# Mutations in a minibinder designed against Pseudomonas TonB

Target, the Pseudomonas energy transducer TonB (possibly one domain of it): MFRFFLTVTFAFVFLGATAGCSSTADQEKKLIVGLTEHLTKFKIYPVASQLAGIEGTNKLRFTIDGDGNVVSYELVQSSGSADLDAATLELFRRAQPLPKPPAGLMKDGPITITAPLIYSLDGNI

Starting design, a 92-residue minibinder: MSAELPVEYTIRRPDGSIVSGHLFFDEDLNLLLRVIFLTRPDGTVADYEVIRYDEDGDGIVYDRPFSDDVARALLAAARRDDADAILAIAEA

Predicted starting complex, target first:
Amino acid sequence: MFRFFLTVTFAFVFLGATAGCSSTADQEKKLIVGLTEHLTKFKIYPVASQLAGIEGTNKLRFTIDGDGNVVSYELVQSSGSADLDAATLELFRRAQPLPKPPAGLMKDGPITITAPLIYSLDGNI
Amino acid sequence: MSAELPVEYTIRRPDGSIVSGHLFFDEDLNLLLRVIFLTRPDGTVADYEVIRYDEDGDGIVYDRPFSDDVARALLAAARRDDADAILAIAEA
Repeated sequence: MFRFFLTVTFAFVFLGATAGCSSTADQEKKLIVGLTEHLTKFKIYPVASQLAGIEGTNKLRFTIDGDGNVVSYELVQSSGSADLDAATLELFRRAQPLPKPPAGLMKDGPITITAPLIYSLDGNI
Repeated sequence: MSAELPVEYTIRRPDGSIVSGHLFFDEDLNLLLRVIFLTRPDGTVADYEVIRYDEDGDGIVYDRPFSDDVARALLAAARRDDADAILAIAEA
């Protein structure tokens, strides 16, 4: 089996235009961890769903600019529960403005993120 | 590999090329797998990179010659959030 570093070169070319920044992977982790910590502060498990034992995961796609302003957002995958889906959209509305993304990821324009929101009772029972 | 939290991002560059990242985290937000694509304005893949992370957070770069067939297979697997398929393709 033969392997090359070709794809590493493209990753460095992208970061090399921003020389002196943390690595792209470090900035990606900072973005996702920061968004998760921020959104968790606003997360509400609907009481009726919690009492009925309803769990699920939906996916939200959203676009943010360099100041953390939300340009657009939409639910791109349903949890199977209208109540959990509505809870995610309400959460996202309440959570704005979002934290500013790391500057190195924003140099070329807005970033679009697709992420799951998980409603689980395992850790809370 | 069990992918607990798949996250995708895209950045459209001014020349019309797209950088896309497919990140796979565990429940504690440790990064497990990172797949990056550079896509030309015509939609073809110009480059890709697959990095798996071990328990200590050290990255293993899958270093292989570029292949259009591999690029298409990786992109299809990434769009399905299929971490196991991504690793199988990268390790073949």

The binder's first strand pairs with a target strand through backbone hydrogen bonds, binder E8 to target T114 and binder T10 to target T112. Side chains from the binder's sheet and loops meet an adjacent target helix at A25, E28, K29, I32, V33 and T36. Further contacts reach target K59, D108 and the N-terminal stretch from R3 to F14.

All structures and binding effects here are computed, not measured, and may be mistaken. Every mutation is in the binder, and each trial is made from, and compared with, the best design so far.

## Trial 1: D63P

D63P leaves predicted affinity about the same. The loop aspartate lies against target R3, whereas proline finds no lasting partner. That contact appears dispensable, and the starting design is retained.

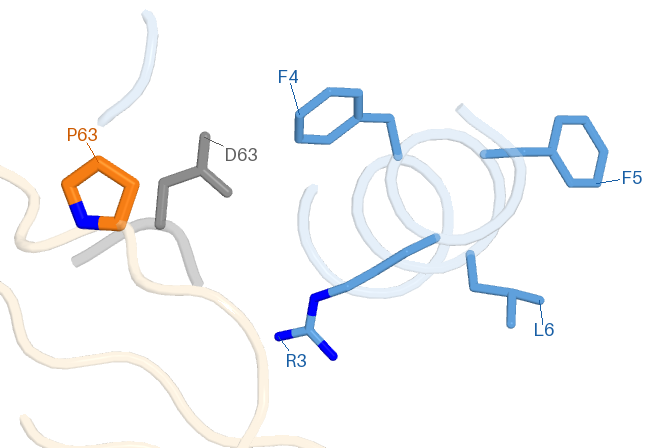
D63P near target R3, F4, F5 and L6, with the old side chain gray, the new one orange and target residues blue. Only one of the repeated predictions is pictured each time, with dashes for its possible hydrogen bonds; only those that persist from model to model count as bonds in the text.

## Trial 2: E49F

With E49F, predicted binding is essentially unchanged. The glutamate, on strand 4, only grazes target T7, V8 and A11, and phenylalanine settles against none of them. Binder F25 gains contact with target K29, while packing against target F10, F14 and E28 is reduced. The extra hydrophobic surface brings no net benefit and is not kept.

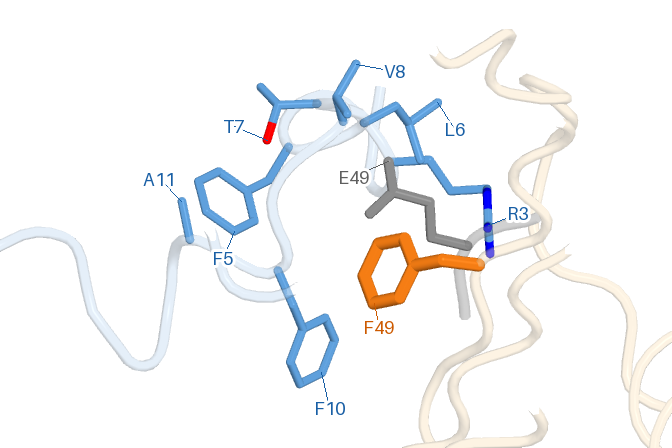
E49F, with nearby target residues including T7, V8, F10 and A11.

## Trial 3: Y9N

Predicted affinity falls sharply with Y9N. The tyrosine on strand 1 hydrogen-bonds to target E28 and rests against both E28 and I111, linking the target's helix and strand. With asparagine, the binder cannot be placed reliably. Asparagine can form hydrogen bonds, but probably lacks the reach and ring surface needed here, so tyrosine stays.

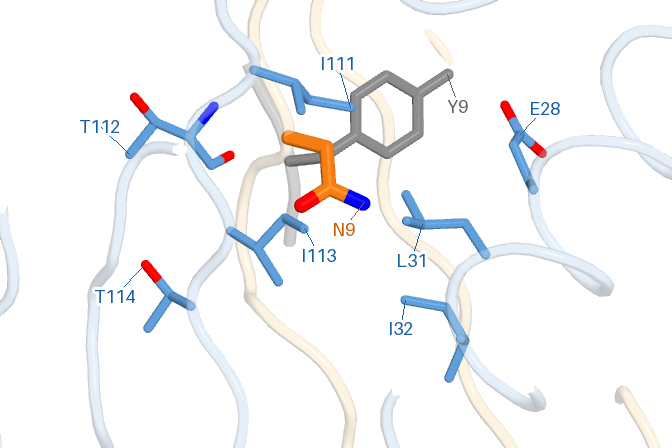
Y9N laid onto the earlier design's pose, with target residues including E28, I32, I111 and I113.

## Trial 4: P65E

P65E makes little difference to predicted affinity. The loop proline's contact with target F4 disappears, and the binder moves, separating its L38 from target F10. As in the first two trials, contacts with the target's N-terminal stretch seem to count for little. The mutation is set aside.

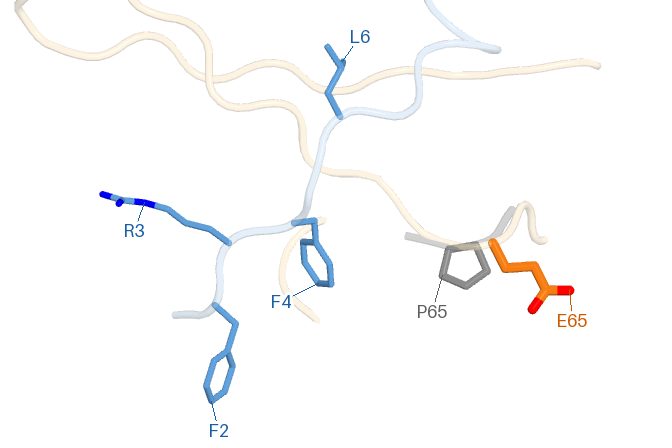
P65E beside target F2, R3, F4 and L6.

## Trial 5: R34I

R34I makes predicted binding much weaker. From strand 3, the arginine lies along target A25 and E28 and forms a salt bridge with E28. Isoleucine is shorter and uncharged, and merely brushes target V33 in a different binding arrangement. The charge pair and the long side chain's packing likely help locate the binder on the helix, and arginine is retained.

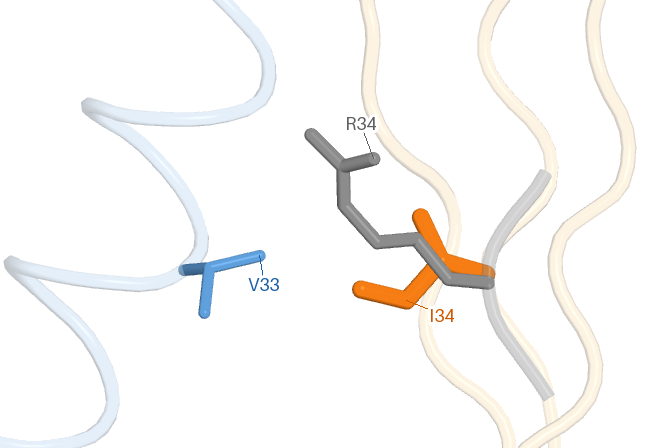
R34I near target V33, with the old binder laid onto the new pose.

## Trial 6: F25Q

Predicted affinity is far lower with F25Q. The phenylalanine on strand 2 covers target I32, a nonpolar residue on the helix. Glutamine holds no consistent contact, and the binder docks differently. A polar amide is presumably a poor substitute for the ring against this hydrophobic patch, so phenylalanine stays.

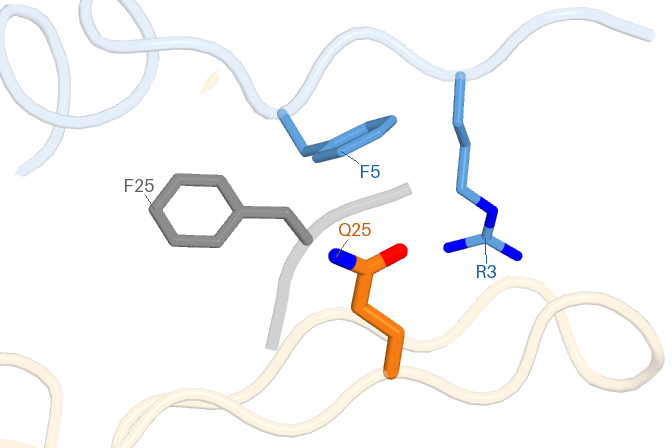
F25Q with target R3 and F5, the old binder laid onto the new pose.

## Trial 7: Y53W

Y53W gives stronger predicted binding. Tyrosine on strand 4 only just reaches target A25, whereas tryptophan sits against it. Alanine's small side chain plausibly leaves room for the larger ring. The binder also repositions, bringing its F25 onto target K29 and giving up contacts with target F10 and F14. This variant becomes the best design so far.

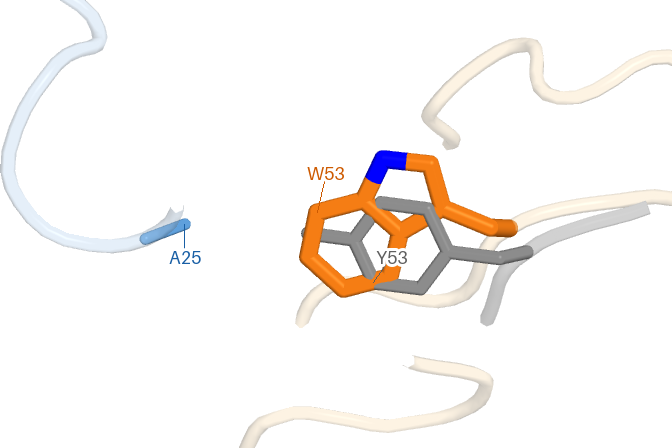
Y53W next to target A25.

## Trial 8: P6A and I36V

Together, P6A and I36V raise predicted affinity. Before and after, position 6 on strand 1 skims target T114 and P116, and position 36 on strand 3 skims target E28. The binder adjusts its position, and its P14 comes against target D108. Removing proline might ease strand pairing, but the direct contacts do not explain the gain, and neither mutation can be credited alone. Both are carried forward with Y53W.

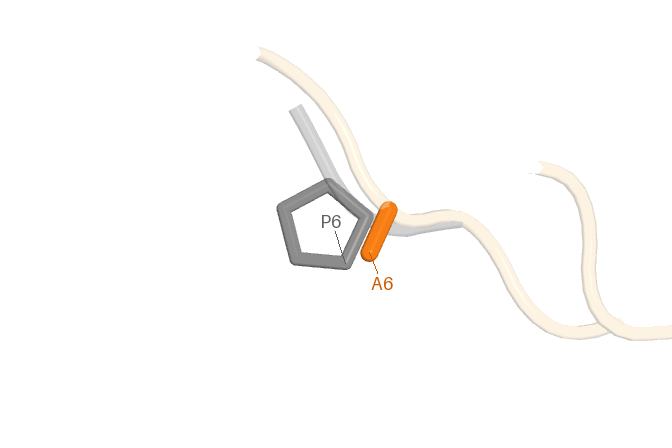
P6A, with no target residue close enough to be drawn.

## Trial 9: L31R and A83P

Combining L31R and A83P makes predicted affinity fall steeply. The loop leucine now has only a glancing contact with target A25, and arginine has no persistent one. Position 83 lies in binder helix 2, off the interface, where proline could disturb backbone hydrogen bonding. As the binder moves, it gains a contact with target I32 but loses packing on target A115, D108 and K29. This trial cannot separate the two mutations, and neither is kept.

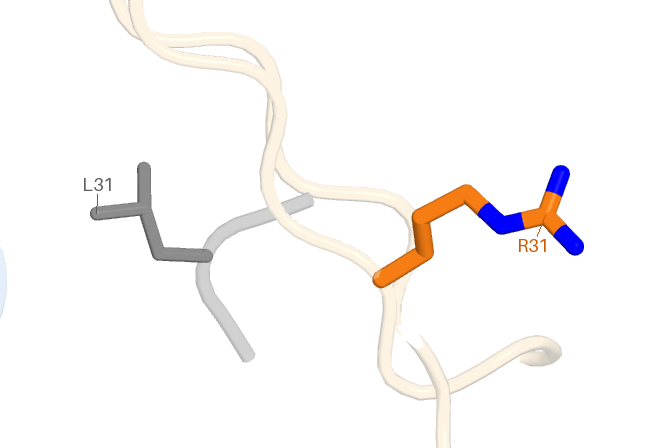
L31R with the old binder laid onto the new pose and no target residue close enough to be drawn.

## Trial 10: L31R

On its own, L31R leaves predicted binding about as strong as before. Here arginine hydrogen-bonds to the backbone of target A25 and forms a salt bridge with target D26. It also lies against target K29, whose like charge may offset those gains, and it is not adopted. The result suggests that the previous loss came from A83P or from the combination.

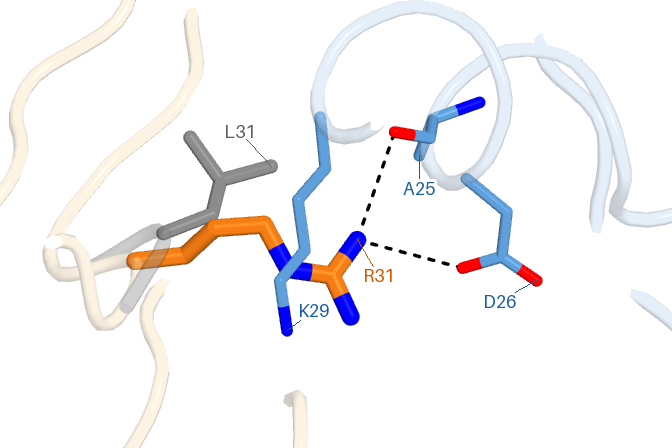
L31R among target A25, D26 and K29.

## Trial 11: Y48L and R79E

Predicted affinity holds roughly steady with Y48L and R79E. Neither position, on strand 4 and helix 1 respectively, engages the target before or after, which probably explains why even a charge reversal is tolerated. Binder P14 slips off target D108 at no evident cost. The pair is not kept.

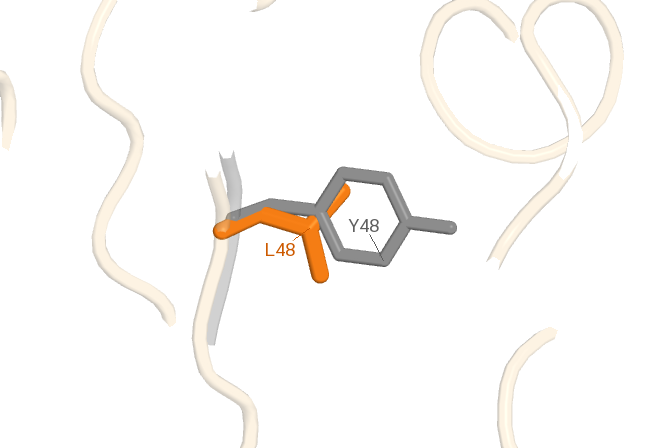
Y48L, with no target residue near enough to show.

## Trial 12: T39V and G59P

T39V with G59P has little effect on predicted binding. These positions, on strands 3 and 5, have no regular target partner in either form. The binder moves somewhat, but the added nonpolar groups find nothing on the target to cover. The best design so far stands.

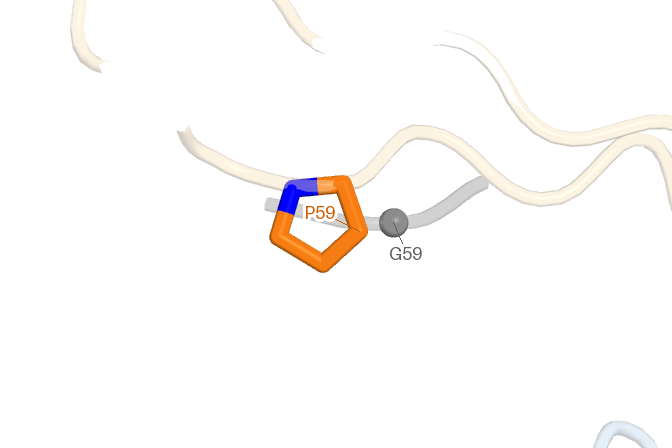
G59P, with no target residue within drawing range.

## Trial 13: S20T and L31R

Predicted binding is much weaker when S20T accompanies L31R. Position 20, on strand 2, stays clear of the target, and arginine makes none of the contacts it made in trial 10. The displaced binder brings its L5 and L23 onto target I32, but its V7 leaves target A115 and its L29 leaves target V33 and T36. Those hydrophobic losses may account for the drop, though why the pair causes them is unclear. Both mutations are dropped.

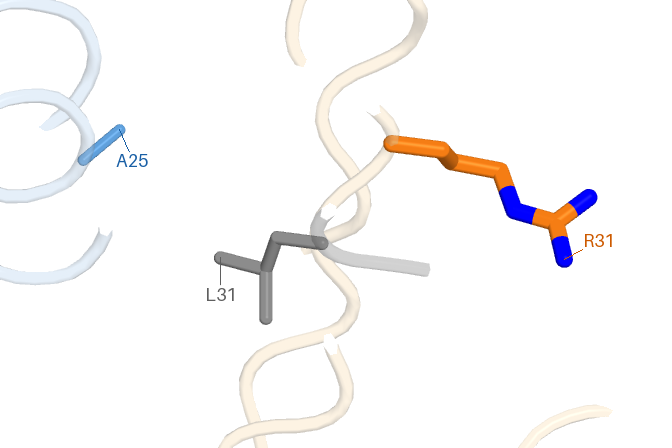
L31R near target A25.

## Trial 14: L29K and W53F

L29K and W53F together give a far lower predicted affinity. The loop leucine covers target V33 and T36, whereas lysine retains only T36. Phenylalanine at position 53 still meets target A25, as tryptophan did. A charged residue at the nonpolar V33 patch is the likelier cause, although the smaller ring may contribute. Neither mutation is retained.

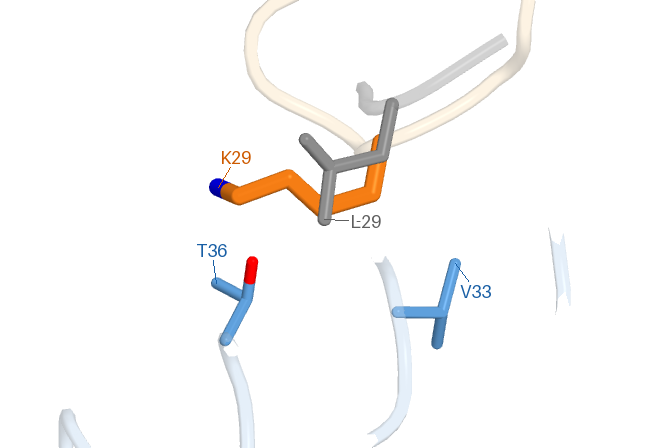
L29K beside target V33 and T36.

## Trial 15: E4Q and L31I

With E4Q and L31I, predicted affinity hardly moves. On strand 1, glutamine gives up the glutamate's marginal contact with target I118. Isoleucine at position 31 leans on target K29 rather than grazing A25, and binder P14 parts from target D108. These appear to be minor exchanges at the rim of the interface, and the pair is set aside.

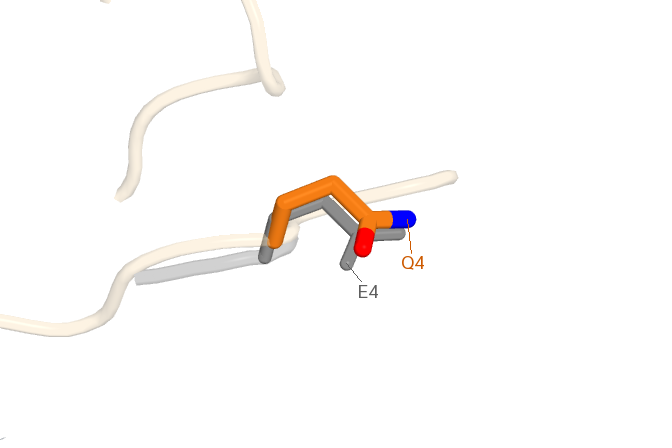
E4Q, with no target residue close enough to appear.

## Trial 16: L5A and V7A

Predicted affinity falls a long way with L5A and V7A. On strand 1, leucine rests on target P116, and valine bridges target I32 and A115. Alanine at position 5 scarcely reaches P116, while alanine at position 7 keeps only I32. Trimming both likely leaves the paired strands underpacked, though each mutation's share is unknown. The larger side chains stay.

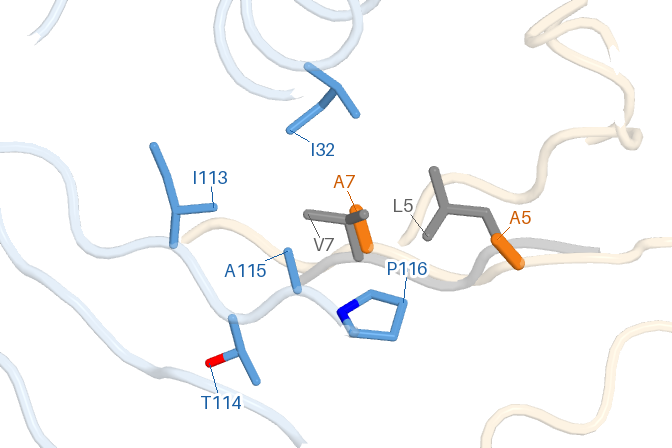
V7A and L5A, with target residues including I32, A115 and P116.

## Trial 17: S20T

S20T alone leaves predicted binding much as it was, and is not adopted. Neither serine nor threonine maintains contact with the target. Since L31R alone is also neutral, the large loss in trial 13 seems to require both. Individually tolerated mutations need not be tolerated together.

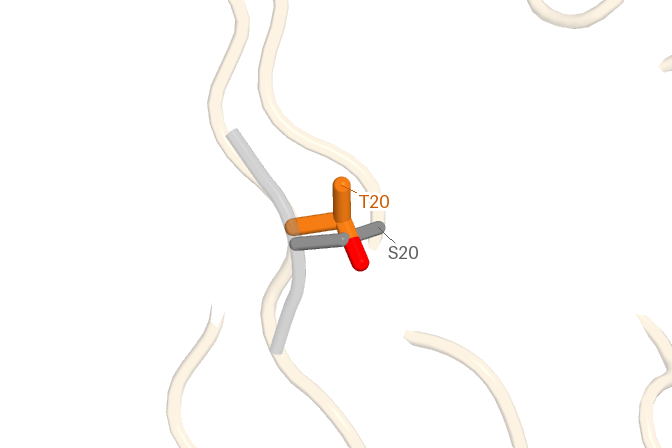
S20T, with no target residue near enough to be drawn.

## Trial 18: R12M

R12M produces no clear change in predicted affinity. Arginine and methionine at this strand 1 position both make only fleeting contact with target D108. Although the arginine is near an acidic residue, its charge apparently adds little. The mutation is not kept.

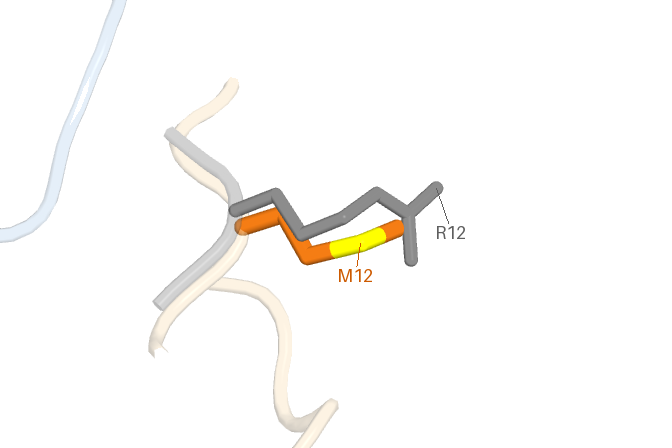
R12M, with no target residue in drawing range.

## Trial 19: I11K and W53F

Predicted binding is about the same with I11K and W53F. Lysine on strand 1 preserves isoleucine's contact with target I111, probably through its hydrocarbon stem. Phenylalanine only brushes target A25, and binder R13 loses its packing and salt bridge with target D108. Tolerance of W53F here points further toward L29K as the problem in trial 14, without isolating it. The pair is not adopted.

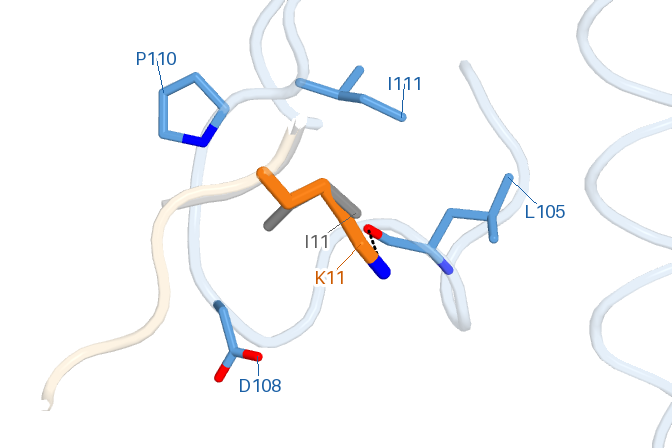
I11K with target L105, D108, P110 and I111.

## The final design

The best design overall comes from trial 8. It carries P6A, I36V and Y53W, with higher predicted affinity than the start and a confidently modelled interface.

Final sequence: MSAELAVEYTIRRPDGSIVSGHLFFDEDLNLLLRVVFLTRPDGTVADYEVIRWDEDGDGIVYDRPFSDDVARALLAAARRDDADAILAIAEA

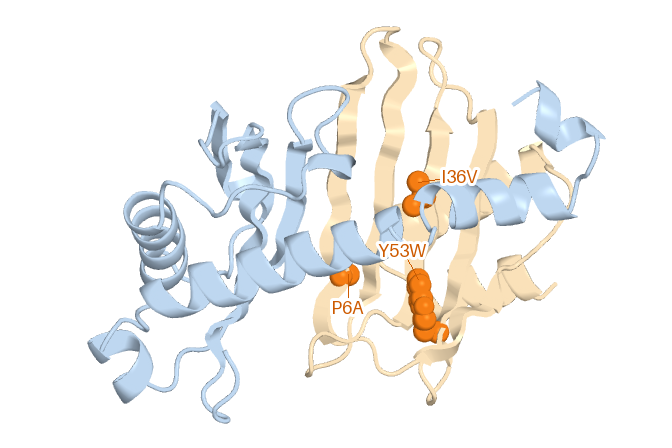
The final complex, with the target pale blue, the binder pale orange and side chains that differ from the start as orange spheres.

## What the predictions favor

The predictions favor a binder that pairs a strand with target T112 and T114 while covering the neighboring helix. Target E28 is well served by two binder residues: Y9, which offers a hydrogen bond and a ring that also reaches target I111, and R34, which offers length and positive charge.

Hydrophobic side chains suit the surrounding surface. Binder F25 covers target I32, and binder L5 and V7, tested only together, fill the space by target P116, A115 and I32. Leucine appears preferable to lysine at binder position 29, facing target V33 and T36. Tryptophan at binder position 53 improves on tyrosine against target A25, although phenylalanine is tolerated in one combination. P6A and I36V are favored as a pair.

Contacts with the target's N-terminal stretch and D108 seem less important, and a new salt bridge to target D26 brings no net predicted gain. The changes to avoid are shortening or removing the partners of target E28, shrinking the hydrophobic contacts along strand 1, and placing polar groups against target I32 or, probably, V33. Proline within binder helix 2 is suspect, and even neutral mutations need checking in combination.